# Fitting a helical minibinder to an AraC effector-binding domain

A protein surface that mixes aromatic and aliphatic side chains with charges and exposed backbone poses a chemical problem. A binder must cover the greasy parts, yet every polar group it takes away from water needs a new partner. The target here is an AraC effector-binding domain-containing protein from Halodesulfovibrio, and the binder is a helical minibinder of 63 residues.

Target sequence: MEVVIEKLPDIRVAAVRETGPYSRTAPQAWRQLSLWVAKNDLLSQNSIFLGLRHDSSITPEKNQRYDAAVSISEEFDPSGVARELYVPGGEFAMYTHQGSYATLDRAWDALYWEWLPKSGRTPAPGPNIEIYLSDTAFSADKEILTRLLLPLQPL

Starting design: QSVVDALRELLDFMETDMGDPRNPELVKPAKEILTILEKRFSKNPDAMKALKSSPIYKKMMLN

Structure prediction before any mutation:
């Protein structure tokens, strides 16, 4: 797998949180965020859509936290079901995955259990971040591109 | 053009999560969102083309 290490800034987002196993909470959060985005006119040239997986398998599934999120400008004050959240910047192991959303867990396992131990790097506090890319999405699930970002402690 | 890209990303998520016309729990929210987007982009030809060409729009809005 090809992994690039990048330094990224903090990202201000509006987010909808669900608690429970990610297979249930991700669809729930995205349905609510999608409606909220449409109602609040938040499609802009700079909109970035993110999935935030805050907890590992060590955390009981009932307590695992998922956010569906969209980037927002400094001038925007979110209200309703979405709340302001700052996604911490820093250094990330970044991998661009191609495949259906059902294959993302395998990609995260490869990044964390295969790449990370060989990298000489240490994971940092903060969510595992999924950035959703739009460029081939209309015709086939196997063409879906998702950027996975694993936070790293600085050297 | 970047607005069109953001619209395509949202439509892709809706297709994956809400794109089953046989499940009424998914159809109603999908139609509500698509109606809002249609009104929002009524004066933007590129965005309307992207919206109307999407699989979820075709599934939910054309009858």
């Amino acid at each position: 797998m090809e992994v690039v290490i990048e330094k990224l800034p903090d990202i201000r987002v509006a987010a909808v949180r669900e608690t429970g196993p990610y297979s249930r909470t991700a669809p729930q959060a995205w349905r609510q965020l999608s409606l909220w985005v449409a109602k609040n006119d938040l499609l802009s040239q700079n909109s970035i859509f993110l999935g935030l997986r805050h907890d590992s398998s060590i955390t009981p599934e009932k307590n695992q936290r998922y956010d569906a999120a969209v980037s927002i400008s400094e001038e925007f004050d979110p209200s309703g079901v979405a709340r302001e959240l700052y996604v911490p910047g820093g250094e990330f192991a970044m991998y661009t995955h191609q495949g259906s959303y059902a294959t993302l867990d395998r990609a995260w396992d490869a990044l964390y259990w295969e790449w990370l131990p060989k990298s000489g790097r240490t994971p940092a506090p903060g969510p595992n971040i999924e950035i959703y890319l739009s460029d081939t999405a209309f015709s086939a699930d196997k063409e879906i591109l998702t950027r996975l970002l694993l936070p790293l402690q600085p050297l | 053009q970047s607005v069109v890209d953001a619209l395509r990303e949202l439509l892709d998520f809706m297709e994956t999560d809400m794109g089953d016309p046989r499940n009424p729990e998914l159809v109603k929210p999908a139609k509500e969102i698509l109606t809002i987007l249609e009104k929002r982009f009524s004066k933007n030809p590129d965005a309307m083309k992207a919206l109307k060409s999407s699989p979820i729009y075709k599934k939910m809005m054309l009858n």

Every structure and binding outcome below is a computer prediction, with nothing measured in the laboratory. Each mutant is made from and compared with the incumbent, the best design up to that point.

## R8K

Q: Between the R8K mutant and the starting design, which is predicted to bind more strongly?

A: The starting design, by a wide predicted margin. In the binder's first helix, R8 rests against target F138. Lysine keeps both the charge and that contact and also reaches target A137. Elsewhere, binder F13 gains target F49, while binder D17 loses its salt bridge to target R31. These modest shifts do not clearly explain so large a decline.

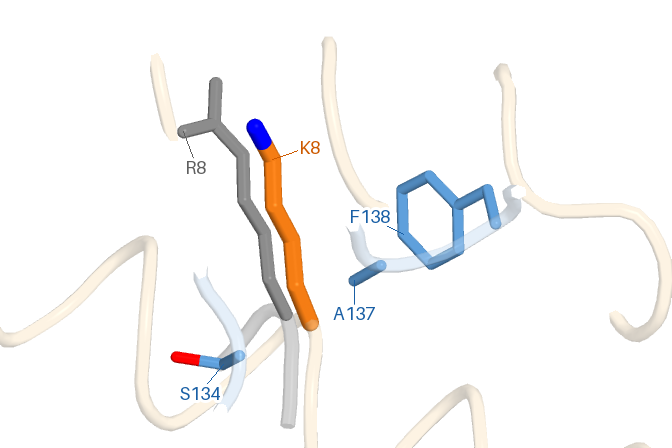
R8K, with the old side chain in gray, the new one in orange, and target S134, A137 and F138 in blue. Only one of the repeated predictions is pictured each time, with dashes for its possible hydrogen bonds; only those that persist from model to model count as bonds in the text.

## I33V

Q: Could I33V raise the predicted affinity?

A: No, it is predicted to lower it sharply. Binder I33, in the second helix, lies against target S34 and L35, and with valine the binder has no reliable placement. Valine is only a methylene smaller, which suggests that the fit here is close.

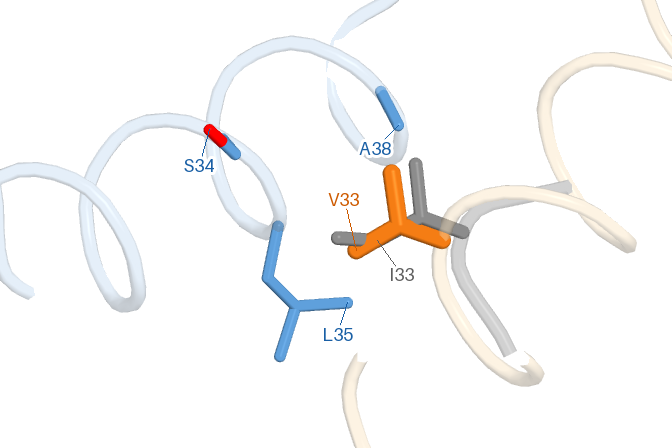
I33V beside target S34, L35 and A38.

## R8I

Q: Would R8I be worth keeping?

A: No, modelled binding declines steeply. Binder R8 meets target F138, but the isoleucine mutant cannot be positioned with confidence. Since lysine also fares badly, arginine may offer something beyond charge, perhaps its reach or its flat guanidinium group.

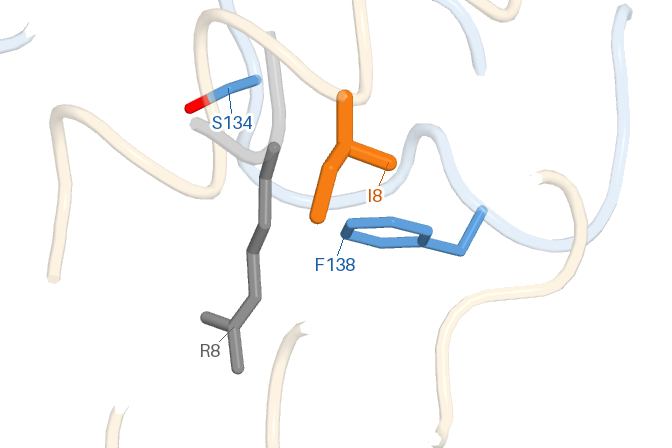
R8I laid onto the incumbent's pose, with target S134 and F138.

## R40P

Q: After R40P, is the binder expected to attach better?

A: No, it is expected to attach far less well. Binder R40, in the second helix, forms a salt bridge with target D41, and the mutant has no dependable pose. Proline removes the charge and a backbone hydrogen-bond donor, so it may cost both the ion pair and the local helix.

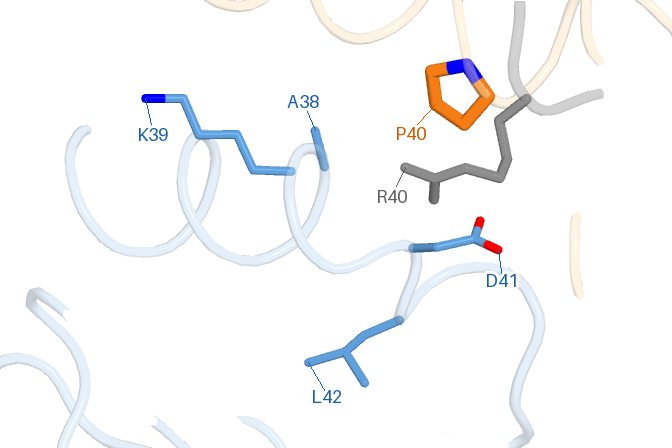
R40P near target A38, K39, D41 and L42.

## L11Y

Q: How does L11Y rank against the incumbent?

A: The incumbent is predicted to bind far more strongly. Binder L11, in the first helix, touches target F138. Although tyrosine could in principle pair with that ring, no convincing complex emerges. Its bulk or its hydroxyl may be hard to accommodate.

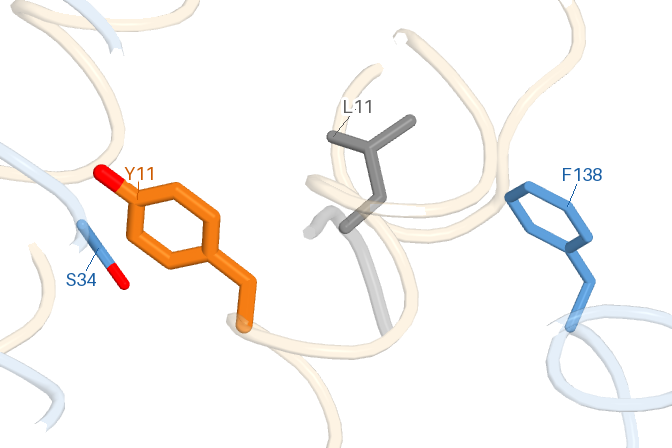
L11Y superimposed on the incumbent's pose, with target S34 and F138.

## D17F

Q: Might D17F strengthen binding?

A: No, predicted binding stays about level, and the substitution is not kept. In the first helix, binder D17 touches target P27 and pairs with target R31. Phenylalanine gives up the salt bridge and spreads across target A26, P27, W30, Y101 and Y132. Other contacts rearrange, with binder F13 and T16 both losing target Y101, so gains and losses may cancel.

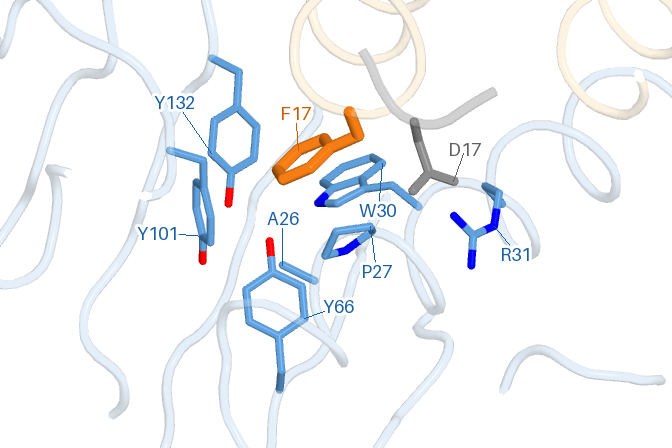
D17F among target A26, P27, W30, R31, Y101 and Y132.

## F13P

Q: If F13P were adopted, would binding benefit?

A: No, computed binding falls a long way. Binder F13 sits against the aromatic target residues W30, Y101 and Y132, whereas the mutant finds no settled position. Proline removes the ring and probably distorts the first helix, and these effects cannot be separated here.

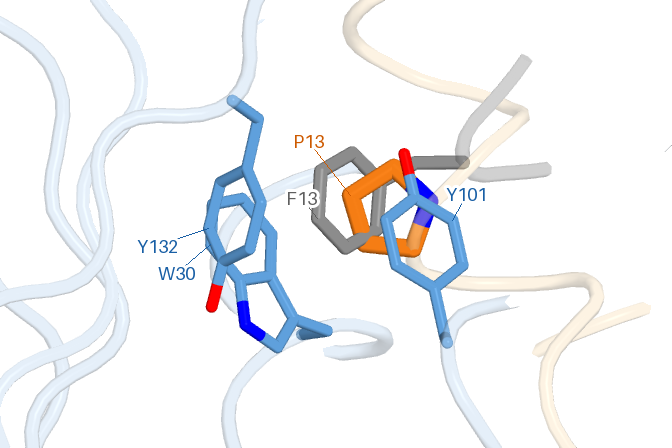
F13P facing target W30, Y101 and Y132.

## P55M

Q: Does the binder hold the target better with P55M?

A: No, its predicted hold is much weaker. Binder P55, in the fourth helix, leans on target F138, while methionine makes no lasting contact with the target. Binder V3 gains target L43, but the salt bridge from binder D17 to target R31 disappears. Proline's rigid ring may help position this end of the binder.

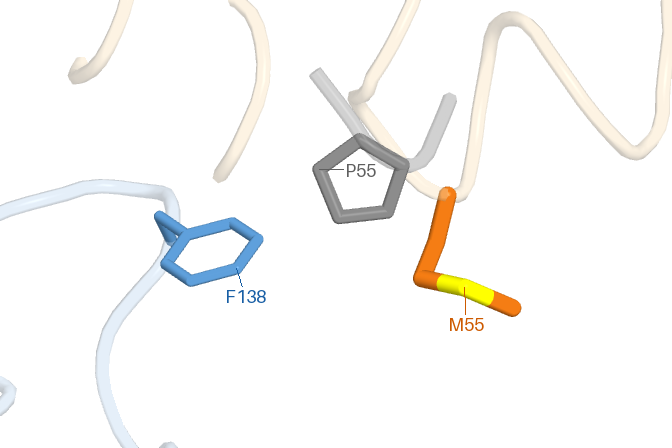
P55M with target F138.

## S2Q

Q: Which is the stronger predicted binder, S2Q or the incumbent?

A: The prediction heavily favors the incumbent. Binder S2 lies in the opening loop against target Q45, and with glutamine the binder's placement becomes uncertain. Both side chains are polar, and the original contact offers no clear explanation.

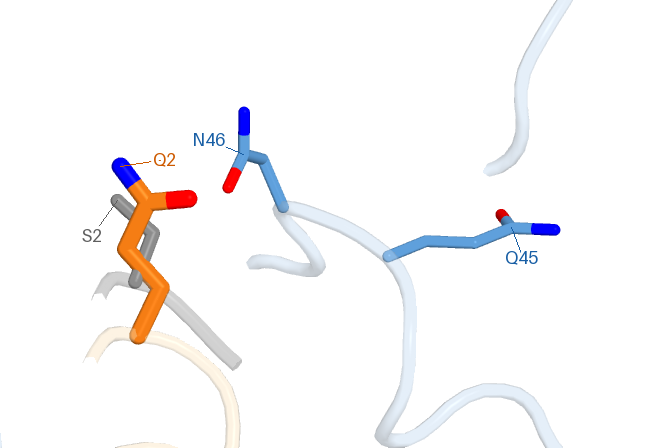
S2Q next to target Q45 and N46.

## T16V

Q: Could T16V boost affinity for the target?

A: No, expected affinity drops greatly. Binder T16, in the first helix, touches target Y101, and the mutant yields no trustworthy pose. Valine has nearly the same shape with a methyl in place of the hydroxyl, so polarity may matter, although no hydrogen bond to the target is evident here.

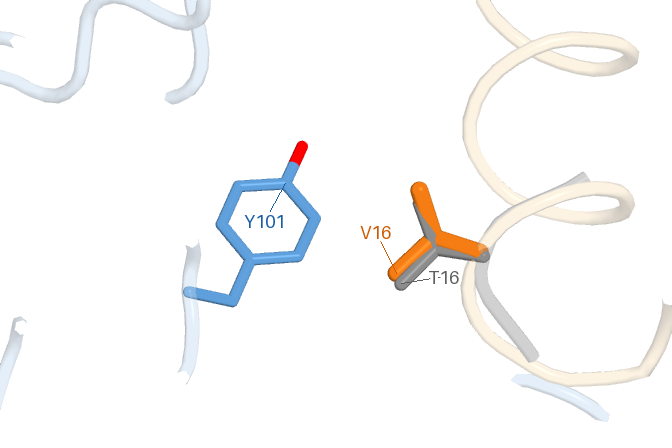
T16V beside target Y101.

## V3I, E9W, L11S and L37A

Q: Would V3I, E9W, L11S and L37A be worth adopting together?

A: No, predicted binding is far worse. Binder V3 meets target S44, binder L11 meets target F138, and binder L37 meets target A38. Binder E9 lies against target F49, Y132, L133 and S134. The mutant cannot be placed reliably. Tryptophan may crowd its site, or shrinking the leucines may loosen the fold, but no substitution can be singled out.

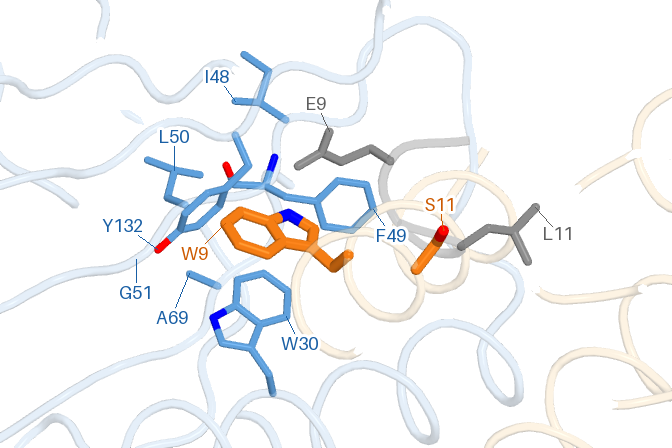
E9W and L11S laid onto the incumbent's pose, with target residues including W30, F49 and Y132.

## I33Y

Q: With I33Y, does the binder attach better than before?

A: No, modelled attachment is much poorer, and the starting design remains the incumbent. The fit of binder I33 against target S34 and L35 gives way to an ill-defined complex. Smaller valine and larger tyrosine both fail, suggesting that this spot suits isoleucine's particular size and shape.

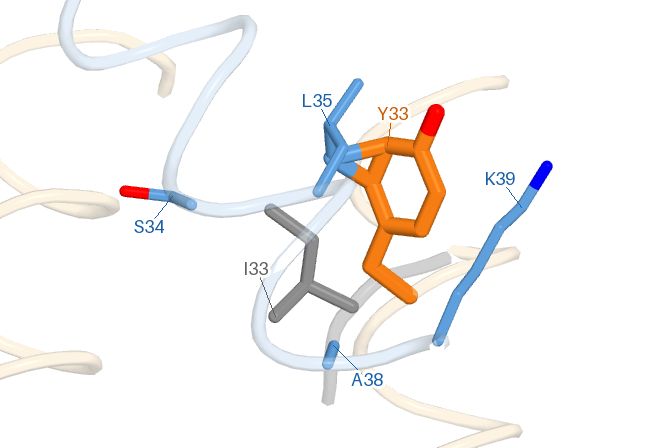
I33Y alongside target S34, L35, A38 and K39.

## E9V

Q: Set E9V against the incumbent: which is predicted to bind more strongly?

A: The mutant is predicted to be stronger and becomes the incumbent. Binder E9, in the first helix, contacts target F49, Y132, L133 and S134 and hydrogen-bonds to the S134 backbone. Valine loses that bond but keeps the same neighbors. They are mostly hydrophobic, so the gain plausibly comes from no longer burying a charge.

Elsewhere, binder V3 picks up target L43, binder I36 and L37 release target K39 and A38 respectively, and binder D17 loses its salt bridge to target R31. That ion pair therefore seems dispensable.

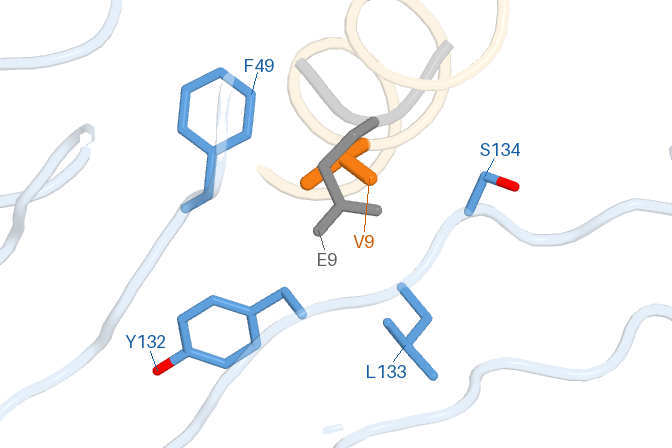
E9V with target F49, Y132, L133 and S134.

## D17Y

Q: Could D17Y increase affinity?

A: Yes, predicted affinity rises, and D17Y is carried forward with E9V. In the incumbent, binder D17 touches only target P27. Tyrosine keeps that contact, adds target W30 and hydrogen-bonds through its backbone to target R31, while binder F13 gains target F49.

A ring probably suits this patch better than an unpaired carboxylate. The level result with D17F came when there was still a salt bridge to lose, so the comparison does not show that tyrosine's hydroxyl matters.

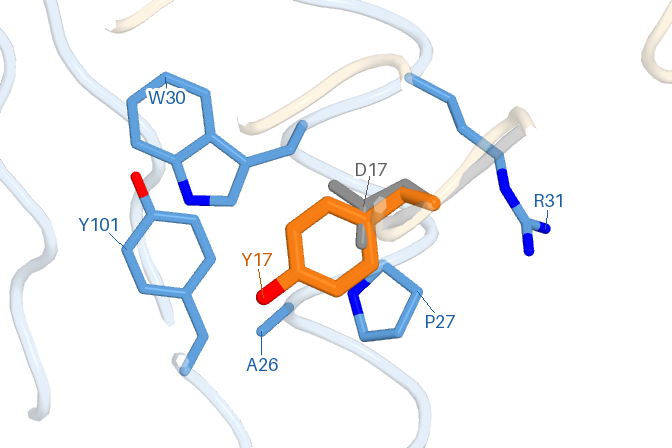
D17Y near target A26, P27, W30, R31 and Y101.

## L10Y, D12N, F13V and P29L

Q: Are L10Y, D12N, F13V and P29L worth keeping as a set?

A: Yes, computed binding improves, and this mutant becomes the incumbent. In the first helix, binder Y10 retains leucine's contacts with target S34 and L43, extends to target V37 and F49, and hydrogen-bonds to the S34 backbone. Binder D12 rests on target Y101 in the incumbent, whereas N12 only grazes target Y101 and I144. Binder V13 keeps target W30 and Y101 but gives up F49 and Y132.

In the second helix, binder P29 has no stable target contact, while L29 reaches target R31 and L35. Binder Q1 also gains hydrogen bonds to the backbone of target Q45 and S47, and binder Y17 adds target A26. The smaller binder V13 may make room for Y10, but the credit belongs to the whole set.

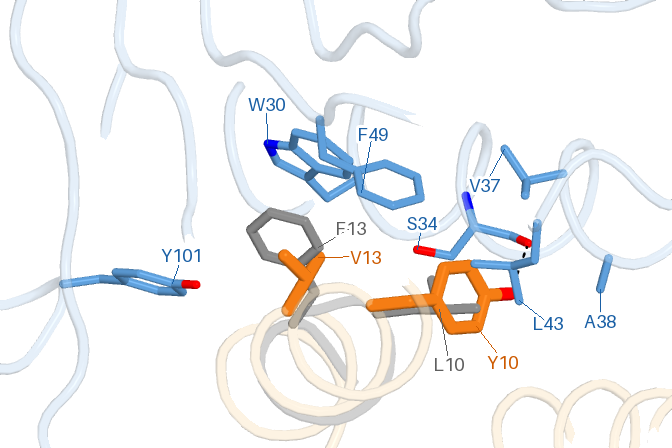
L10Y and F13V among target W30, S34, V37, L43, F49 and Y101.

## F41L

Q: Is the binder expected to attach better after F41L?

A: No, it is expected to attach about as before, so the incumbent stays. Binder F41, in the second helix, only brushes target L43, and leucine has no persistent target contact. Binder R40 gains contact with target D41 and a hydrogen bond to the target K39 backbone. This may offset binder Q1 losing its hydrogen bonds and binder Y17 losing target A26.

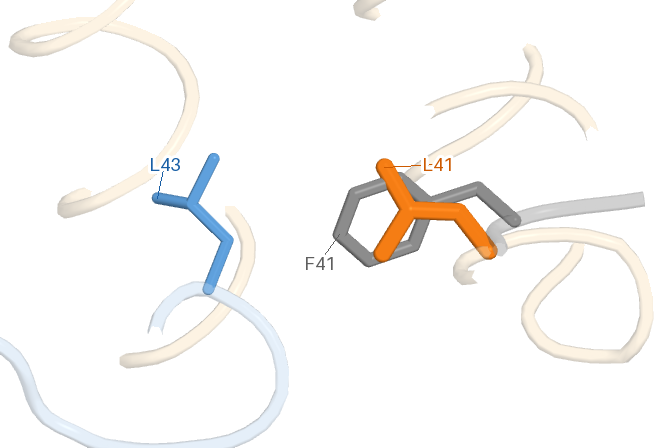
F41L with target L43.

## L26Q

Q: Which ranks higher for predicted binding, L26Q or the incumbent?

A: Neither, as the predictions look equivalent, and the incumbent is retained. Binder L26, in the second helix, lies against target R31, which glutamine only skims. That contact seems to contribute little, perhaps because binder M18 and L29 also cover the same arginine.

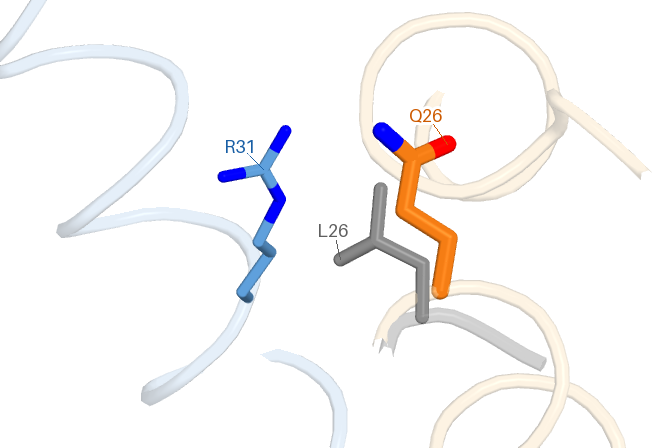
L26Q beside target R31.

## What this target wants from a binder

The best design carries E9V, L10Y, D12N, F13V, D17Y and P29L. It is predicted to bind far better than the start, with a confidently modelled interface.

Final design: QSVVDALRVYLNVMETYMGDPRNPELVKLAKEILTILEKRFSKNPDAMKALKSSPIYKKMMLN

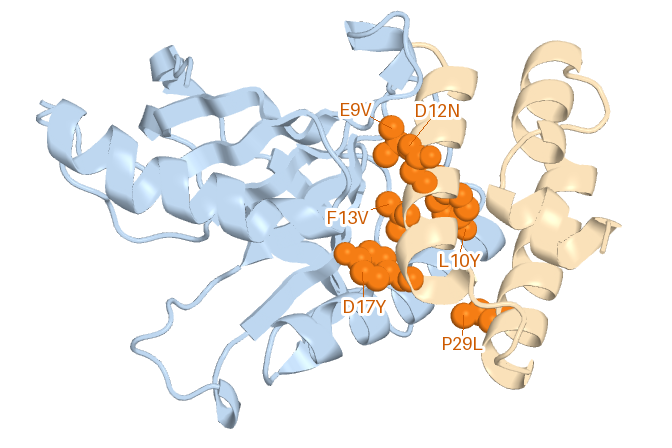
The whole final complex, with the target in pale blue, the binder in pale orange and the side chains that differ from the start as orange spheres.

The predictions favor a largely hydrophobic face on the binder's first helix. The clearest preferences are a compact nonpolar residue at position 9, against target F49, Y132 and L133, and tyrosine at 17, against target P27 and W30. Tyrosine at 10, valine at 13 and second-helix leucine at 29 also carry the modelled interface, though they are supported only as a group with asparagine at 12.

Around that face, the predictions favor keeping binder I33 against target S34 and L35, binder T16 against target Y101, and binder R40 paired with target D41. Binder E32 pairs with target K39 but is untested, while binder positions 26 and 41 tolerate the substitutions tried.

The predictions argue against proline at helical positions 13 and 40 and against resizing position 33. They also favor leaving binder S2, R8, L11 and P55 alone: although none has a steady target contact in the final model, every replacement tried there sharply weakens the starting design's predicted binding.